# Substitutions in a minibinder for MraZ

The target is the transcriptional regulator MraZ from Bacillota: MGEYKHNLDAKGRITLPSKFREKFDDTVIVARGFDGCLSVYTPQEWEKFYTKLQQMPITKKQTRAFVRMITSKATECEIDKMGRINIPPGLREQAHLEKNCSIVGSLNHVEIWDTNMWEDYYNQENEQFEEIAEEMDFTI

The starting design is a 66-residue minibinder: HMSEAERQEEIRKIRAYLASLRADMQVLIAIIRARGASPGADGYSEVRKLYTMYRLSSDELEDLLQ

Modelled complex:
Amino acid sequence: MGEYKHNLDAKGRITLPSKFREKFDDTVIVARGFDGCLSVYTPQEWEKFYTKLQQMPITKKQTRAFVRMITSKATECEIDKMGRINIPPGLREQAHLEKNCSIVGSLNHVEIWDTNMWEDYYNQENEQFEEIAEEMDFTI
Amino acid sequence: HMSEAERQEEIRKIRAYLASLRADMQVLIAIIRARGASPGADGYSEVRKLYTMYRLSSDELEDLLQ
């Protein structure tokens, strides 16, 4: 995976790096990420994730709010001839995107971050990851 | 209100769902570790996303078991 710096233009468009475009058709789904970023999925990867969300038990208000947070502003975006996507204003506001963005490959999607927020996230310890990993390693 | 049969079926569904989330997280964690861990490495947010779903669903299960 790679990390790329690209600018958001005045119209809210950002170029997806060509390496990432090879795995996408002309259409992507842009949705809110968990850590203050946006996530960019292929339609196929979005459908897998959306199906997993729909299987969540939703009897509690907290769980319904979580599902709404992910799905309410999820938007289908086309990749234009120059390899750009137009990020809707609501999603740009939720991720605090300014001019300088970092595009980071994840295992099954791409993330778009404000560069300062990405650097802050990257510099934080990932203690939670190691705690989660230890918890999951105790499976039989 | 939910019948005992419906409650037991819901418990079964949630346990299966939790097992699925755990399996998915185990695969992702193994991939991340194989690539060389670093703070904020790519894929961490996907693991956290699945873990959030896991914890929320675990809370639902705990309520049903009470």

The binder presents two helices joined by a loop. They lie across a largely nonpolar stretch of target helix bearing Phe129, Ile132 and Met136, and reach a second surface around the target's Phe34, Met56, Pro57 and Phe66. Charged side chains border both regions. All structures and effects on binding described here come from computational prediction, not from laboratory measurement.

## Candidate 1

Is changing the binder's Glu46 to Val bad news for binding? No, the prediction is neutral. Glu46, in the second helix, rests against the target's His109, whereas the shorter valine only grazes that loop. This contact seems to contribute little here, and the starting design stays.

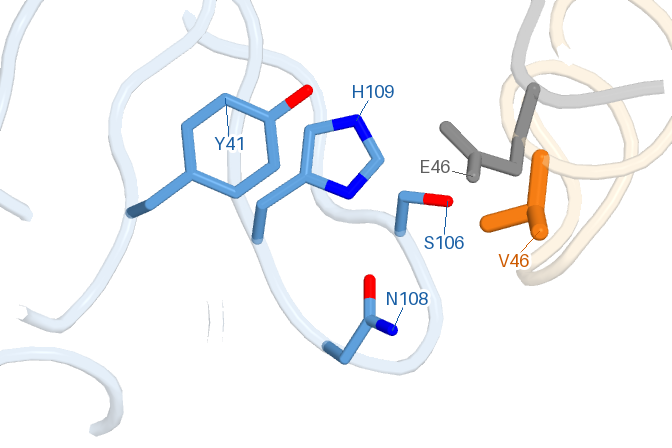
Glu46 to Val, with the old side chain gray, the new one orange, and target residues Tyr41, Ser106, Asn108 and His109 blue. In every panel, a dashed line is a polar contact in that particular model; the description keeps to bonds found in a majority of the models.

## Candidate 2

Does Ile29 to Leu reduce the binder's affinity? No, predicted affinity seems steady. Either side chain reaches from the first helix to the target's Phe129, Ala133 and Met136, as suits hydrocarbons of equal size. The binder's Tyr44 also gains contact with the target's Tyr121, but the substitution is not kept.

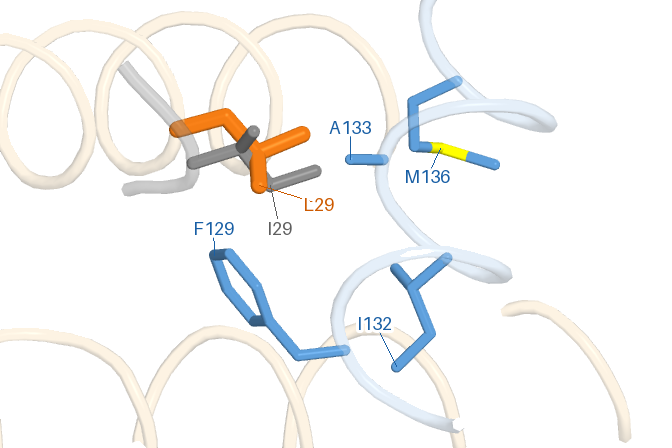
Ile29 to Leu beside target Phe129, Ile132, Ala133 and Met136.

## Candidate 3

Weaker or stronger: the binder with Tyr17 to Trp, Ser38 to Ile and Tyr51 to Pro? Much weaker, by prediction, with no reliable placement on the target. Tyr17 normally hydrogen-bonds to the backbone of the target's Lys52, Ser38 sits loosely in the loop, and Tyr51 covers the target's Ile132, Glu135 and Met136. Proline may distort the second helix, although its effect is not isolated.

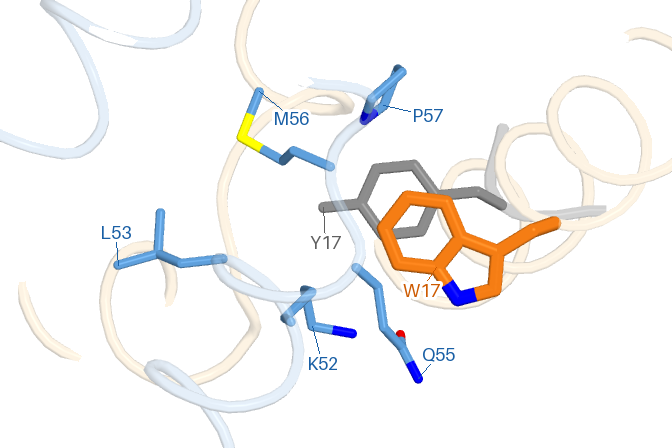
Tyr17 to Trp, overlaid on the earlier pose, near target Lys52, Gln55, Met56 and Pro57.

## Candidate 4

What happens to binding when the binder carries Ser45 to Asn? Modelled binding probably stays level. Serine, in the second helix, hydrogen-bonds to the target's Glu111, while asparagine merely brushes that area. The binder's Arg48 also loses hold of the target's Tyr121. These interactions appear dispensable, but with nothing gained, serine remains.

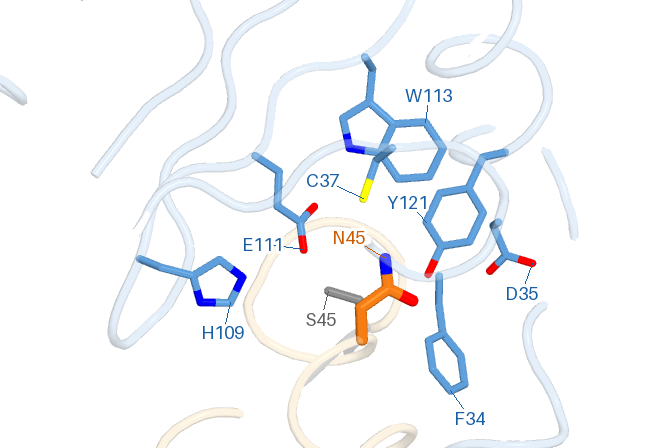
Ser45 to Asn among target Phe34, Asp35, Glu111 and Tyr121.

## Candidate 5

Do Met25 to Gln, Ile32 to Leu and Ser45 to Asn reduce binding? Yes, they sharply reduce predicted binding and leave the pose uncertain. Asn45 is tolerated alone, so suspicion falls on the first helix, where Met25 meets the target's Met136 and Ile32 meets its Phe129. Polar glutamine may suit that surface poorly, or leucine may fit awkwardly.

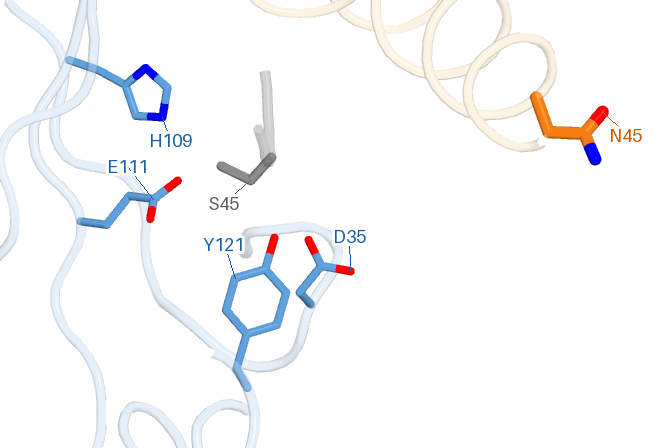
Ser45 to Asn, overlaid on the earlier pose, near target Asp35, His109, Glu111 and Tyr121.

## Candidate 6

Are Tyr17 to Leu, Ile31 to Trp and Lys49 to Trp bad news for binding? No, computed binding is about the same. Leu17 gives up contact with the target's Lys52 and Pro57, while Trp31 settles against its Leu107. Trp49 trades a hydrogen bond to the target's Tyr41 for nonpolar contact with its Phe49, Phe66 and Ile70. Gains and losses may cancel, and the set is not adopted.

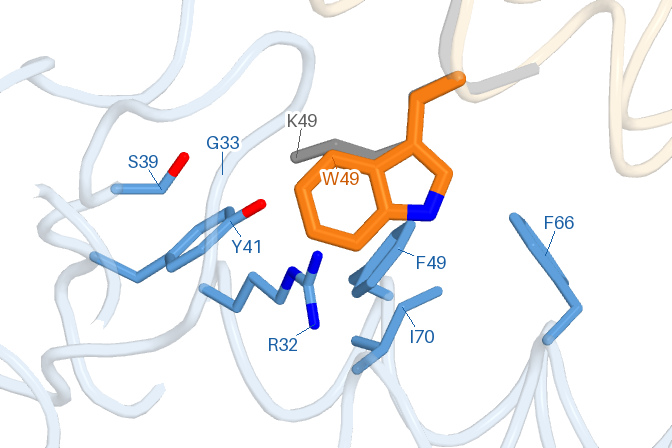
Lys49 to Trp among target Tyr41, Phe49, Phe66 and Ile70.

## Candidate 7

Does Ile29 to Glu reduce the binder's affinity? Yes, predicted affinity falls steeply, and no dependable pose emerges. Isoleucine lies against the target's Phe129, Ala133 and Met136, where a carboxylate would have to shed water with little compensation. Since leucine is tolerated, the likely requirement is nonpolar character.

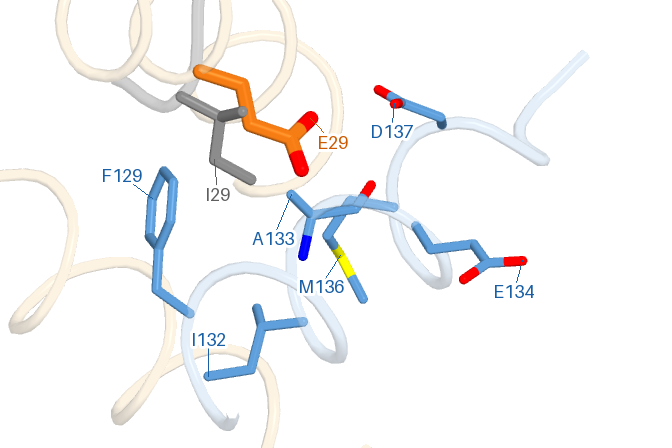
Ile29 to Glu, overlaid on the earlier pose, near target Phe129, Ala133 and Met136.

## Candidate 8

Weaker or stronger: the binder with Leu21 to Met, Tyr44 to Ser and Val47 to Ser? Far weaker in the model, which cannot place it with confidence. Leu21 only skims the target's Lys52, but Tyr44 and Val47, in the second helix, cover its Phe129 and Ile132. Small polar serines plausibly leave that patch exposed, though no single substitution can be blamed.

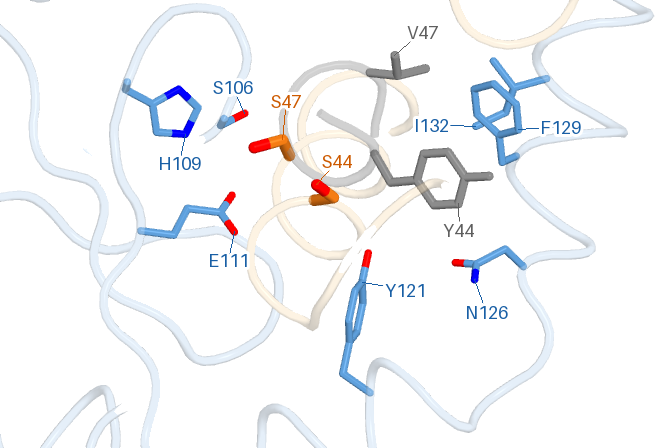
Tyr44 to Ser and Val47 to Ser, overlaid on the earlier pose, near target Phe129 and Ile132.

## Candidate 9

What happens when the binder carries Arg22 to Gln? Binding is expected to stay level. From the first helix, arginine hydrogen-bonds to the backbone of the target's Glu135 and Met136 and touches its Thr139. Glutamine keeps the bond and packing at Met136, which apparently suffices without a positive charge. Arg22 is retained.

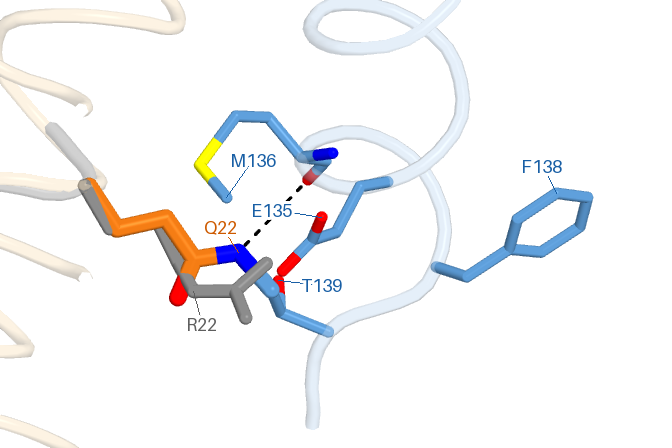
Arg22 to Gln beside target Glu135, Met136 and Thr139.

## Candidate 10

Do Pro39 to Met, Tyr51 to Thr and Leu56 to Ser reduce binding? Yes, computed binding drops greatly, and the new contacts cannot be trusted. The loop loses a rigid proline beside the target's Asn126, and the second helix exchanges Tyr51 for a residue less suited to helices. Serine also replaces a leucine nestled among the target's Met56, Gln62 and Phe66. Any of these could contribute.

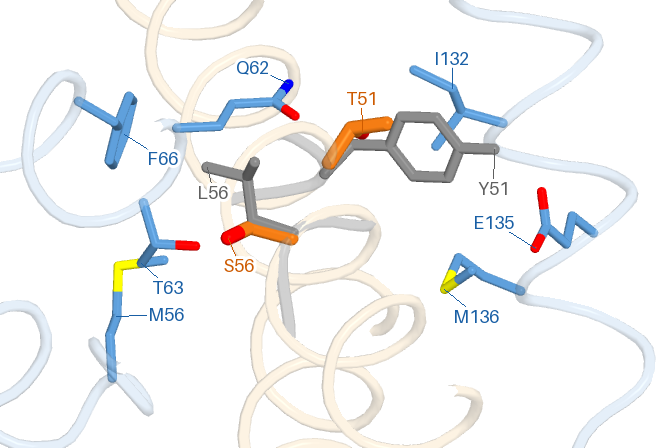
Tyr51 to Thr and Leu56 to Ser, overlaid on the earlier pose, near target Met56, Phe66, Ile132 and Met136.

## Candidate 11

Is Tyr51 to Gln bad news for binding? No, it makes little predicted difference and is set aside. Glutamine still touches the target's Ile132, but loses the hydrogen bond to its Glu135 and the contact with its Met136. The ring seems optional, so its loss alone is unlikely to explain candidates 3 and 10.

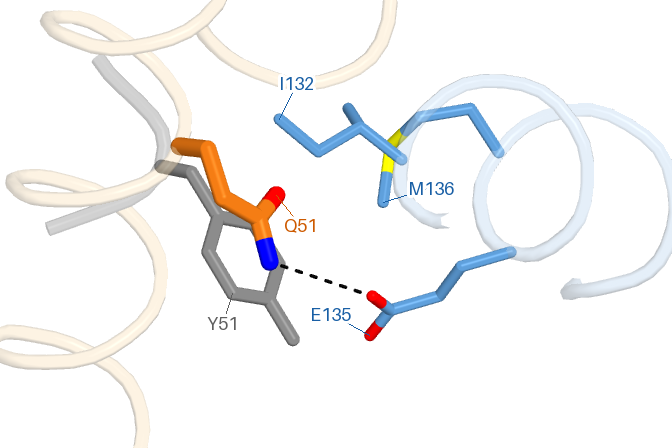
Tyr51 to Gln beside target Ile132, Glu135 and Met136.

## Candidate 12

Do Leu21 to Trp, Asp24 to Trp and Ser45 to His reduce the binder's affinity? Yes, modelled affinity decreases, and the pose is unresolved. The substitutions remove Asp24's salt bridge to the target's Lys52, add bulk beside that lysine, and replace the serine bonded to the target's Glu111. Crowding and lost charge pairing are both possible causes.

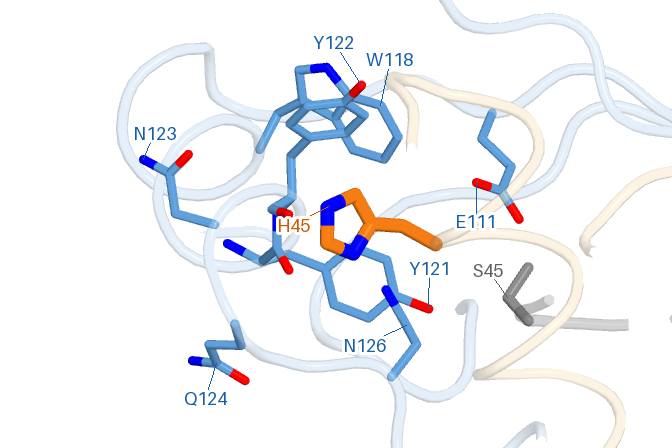
Ser45 to His, overlaid on the earlier pose, near target Glu111, Trp118 and Tyr121.

## Candidate 13

Weaker or stronger: the binder with Gln26 to Val, Arg35 to Lys and Gly40 to Ile? Neither, according to the prediction. Val26 cannot make glutamine's hydrogen bond to the backbone of the target's Met136, and Lys35 remains peripheral. In the loop, Ile40 gains contact with the target's Trp118, Tyr122 and Glu125, perhaps offsetting the loss. None is carried forward.

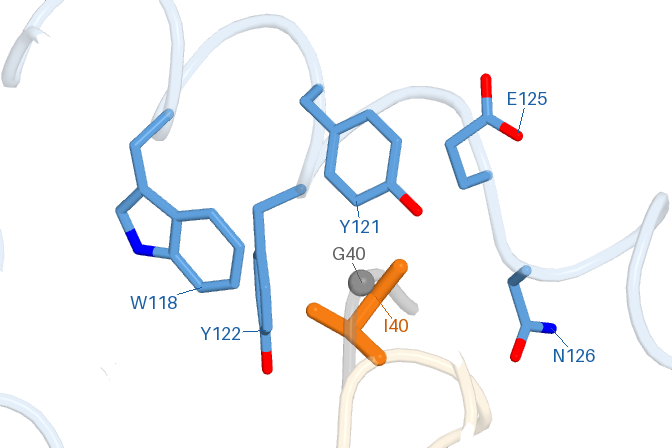
Gly40 to Ile beside target Trp118, Tyr122 and Glu125.

## Candidate 14

What happens when the binder carries Ile29 to Glu, Gly40 to Leu and Tyr44 to Leu? Predicted binding deteriorates severely, with no convincing pose. Glu29 again brings charge to the nonpolar patch around the target's Phe129, and candidate 7 suggests that this is enough. The effects of leucine in the loop and in place of Tyr44 remain unknown.

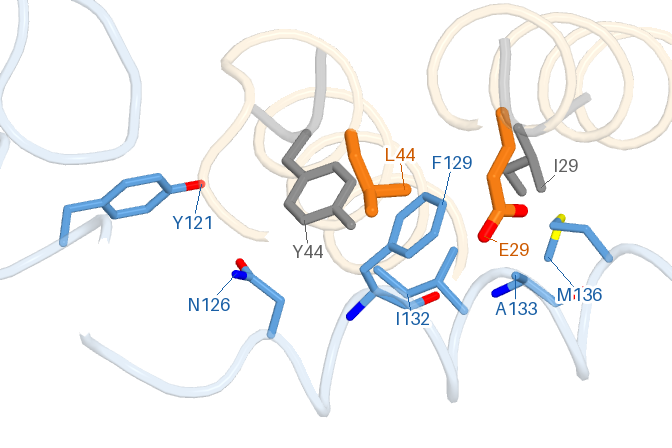
Ile29 to Glu and Tyr44 to Leu, overlaid on the earlier pose, near target Phe129, Ala133 and Met136.

## Candidate 15

Does Tyr51 to Asn reduce binding? No, computed binding holds. Like glutamine, asparagine keeps contact with the target's Ile132 while letting go of its Glu135 and Met136, again suggesting that a large aromatic group is unnecessary here. The starting sequence is still the best design so far.

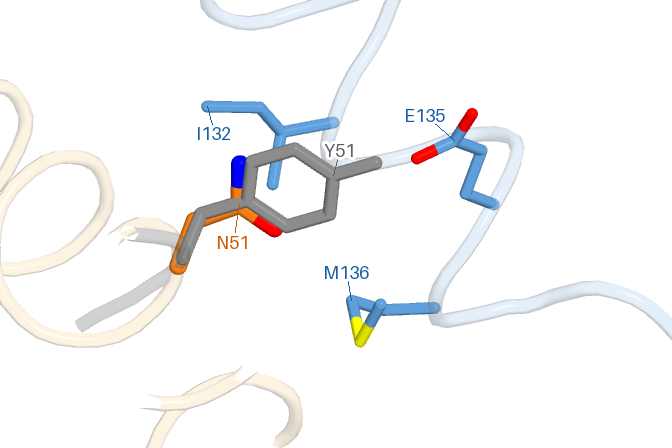
Tyr51 to Asn beside target Ile132, Glu135 and Met136.

## Candidate 16

Is Ile32 to Ala bad news for binding? No, good news: predicted binding rises greatly, and this becomes the best design so far. Alanine, late in the first helix, still touches the target's Phe129. The binder's loop now joins in, with Ala37 against that same ring, Ser38 against the target's Tyr122 and Pro39 against its Trp118, although binder Arg48 loses its packing against target Tyr121.

A reasonable inference is that the branched isoleucine holds this end of the binder away from the surface. Alanine, small and favorable to helices, may let the loop settle onto the aromatic residues.

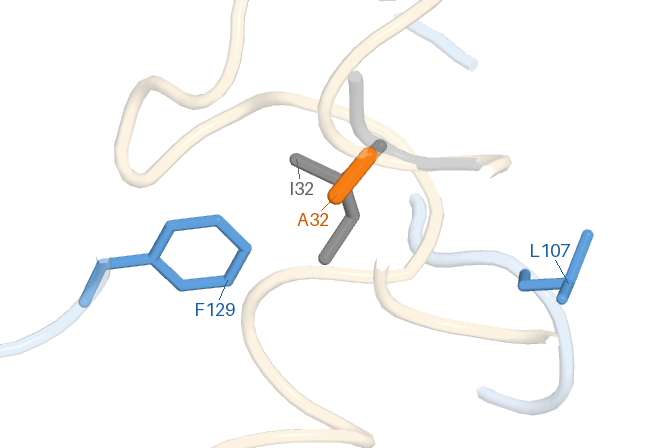
Ile32 to Ala beside target Leu107 and Phe129.

## Candidate 17

Does Arg22 to Lys reduce the affinity of the Ala32 design? Yes, predicted affinity decreases, so arginine stays. Both side chains lie against the target's Met136, but with lysine, the binder's Gln26 no longer packs there. Charge is unchanged, and glutamine is tolerated at position 22 in the starting design. The flat hydrogen-bonding ends of arginine and glutamine may therefore suit this spot better, though the contacts do not settle it.

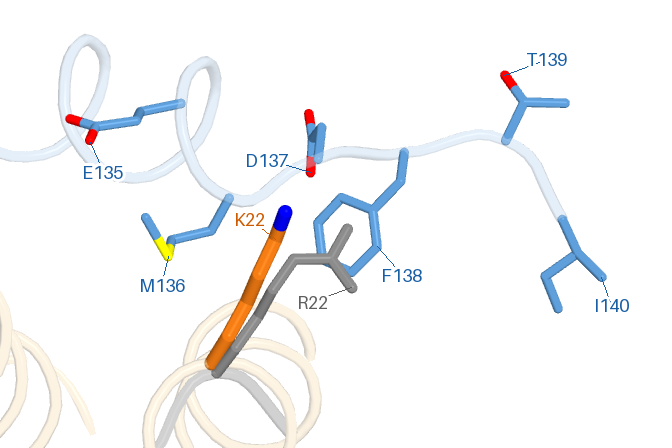
Arg22 to Lys beside target Glu135, Met136 and Thr139.

## Candidate 18

Weaker or stronger: the Ala32 design with Ser38 to Thr, Lys49 to Gln and Glu60 to Val? Stronger, by prediction, and all three are kept. Thr38 preserves the loop's contact with the target's Tyr122. Gln49 still meets the target's Phe34 and hydrogen-bonds to its Tyr41 and His109, but loses the bond to its Ser39. Val60 stays against the target's Pro57 and Lys60 while giving up hydrogen bonds to that loop. These contacts do not explain the gain, which belongs to the set as a whole.

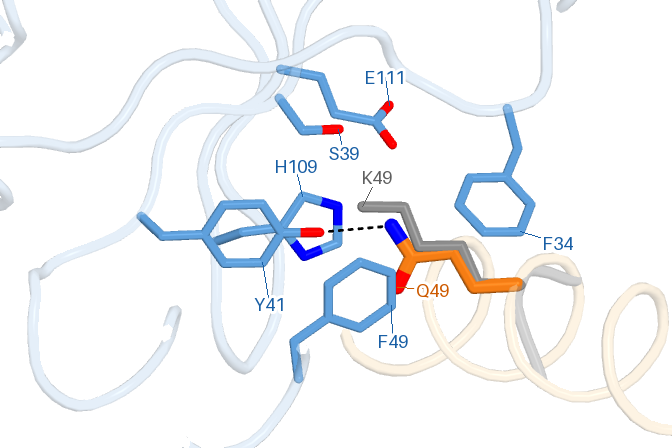
Lys49 to Gln among target Phe34, Ser39, Tyr41 and His109.

## The resulting design

Candidate 18 is the best overall, combining Ile32 to Ala, Ser38 to Thr, Lys49 to Gln and Glu60 to Val. It is predicted to bind far better than the starting design.

Its sequence is: HMSEAERQEEIRKIRAYLASLRADMQVLIAIARARGATPGADGYSEVRQLYTMYRLSSDVLEDLLQ

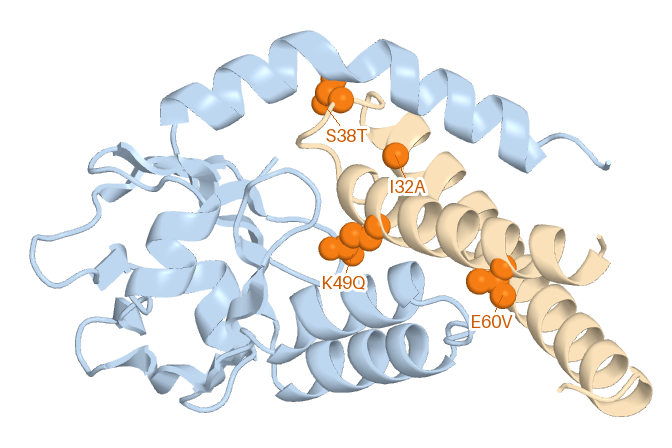
The whole final complex, with the target pale blue, the binder pale orange, and side chains that differ from the start as orange spheres.

## What MraZ wants from a binder

The predictions favor a close nonpolar fit around the target's Phe129 and Met136. The clearest evidence is for isoleucine or leucine at binder position 29 and a small alanine at 32, with the adjoining loop lying against the target's Trp118 and Tyr122. The binder's Met25, Tyr44 and Val47 add to this cover, while its Leu56 serves the surface around target Met56 and Phe66. Hydrophobic residues look advisable at these four positions, though they are changed only in combinations.

Around that core, the favored binder has Arg22, an Asp24 paired with the target's Lys52, and Thr38, Gln49 and Val60 together. Binder positions 45, 46 and 51 look more forgiving, at least in the starting design.

The predictions argue against glutamate at binder position 29, a return to isoleucine at 32 and lysine at 22. Less directly, they discourage proline within the second helix, serine in place of its hydrophobic contact residues, and paired tryptophans beside the target's Lys52.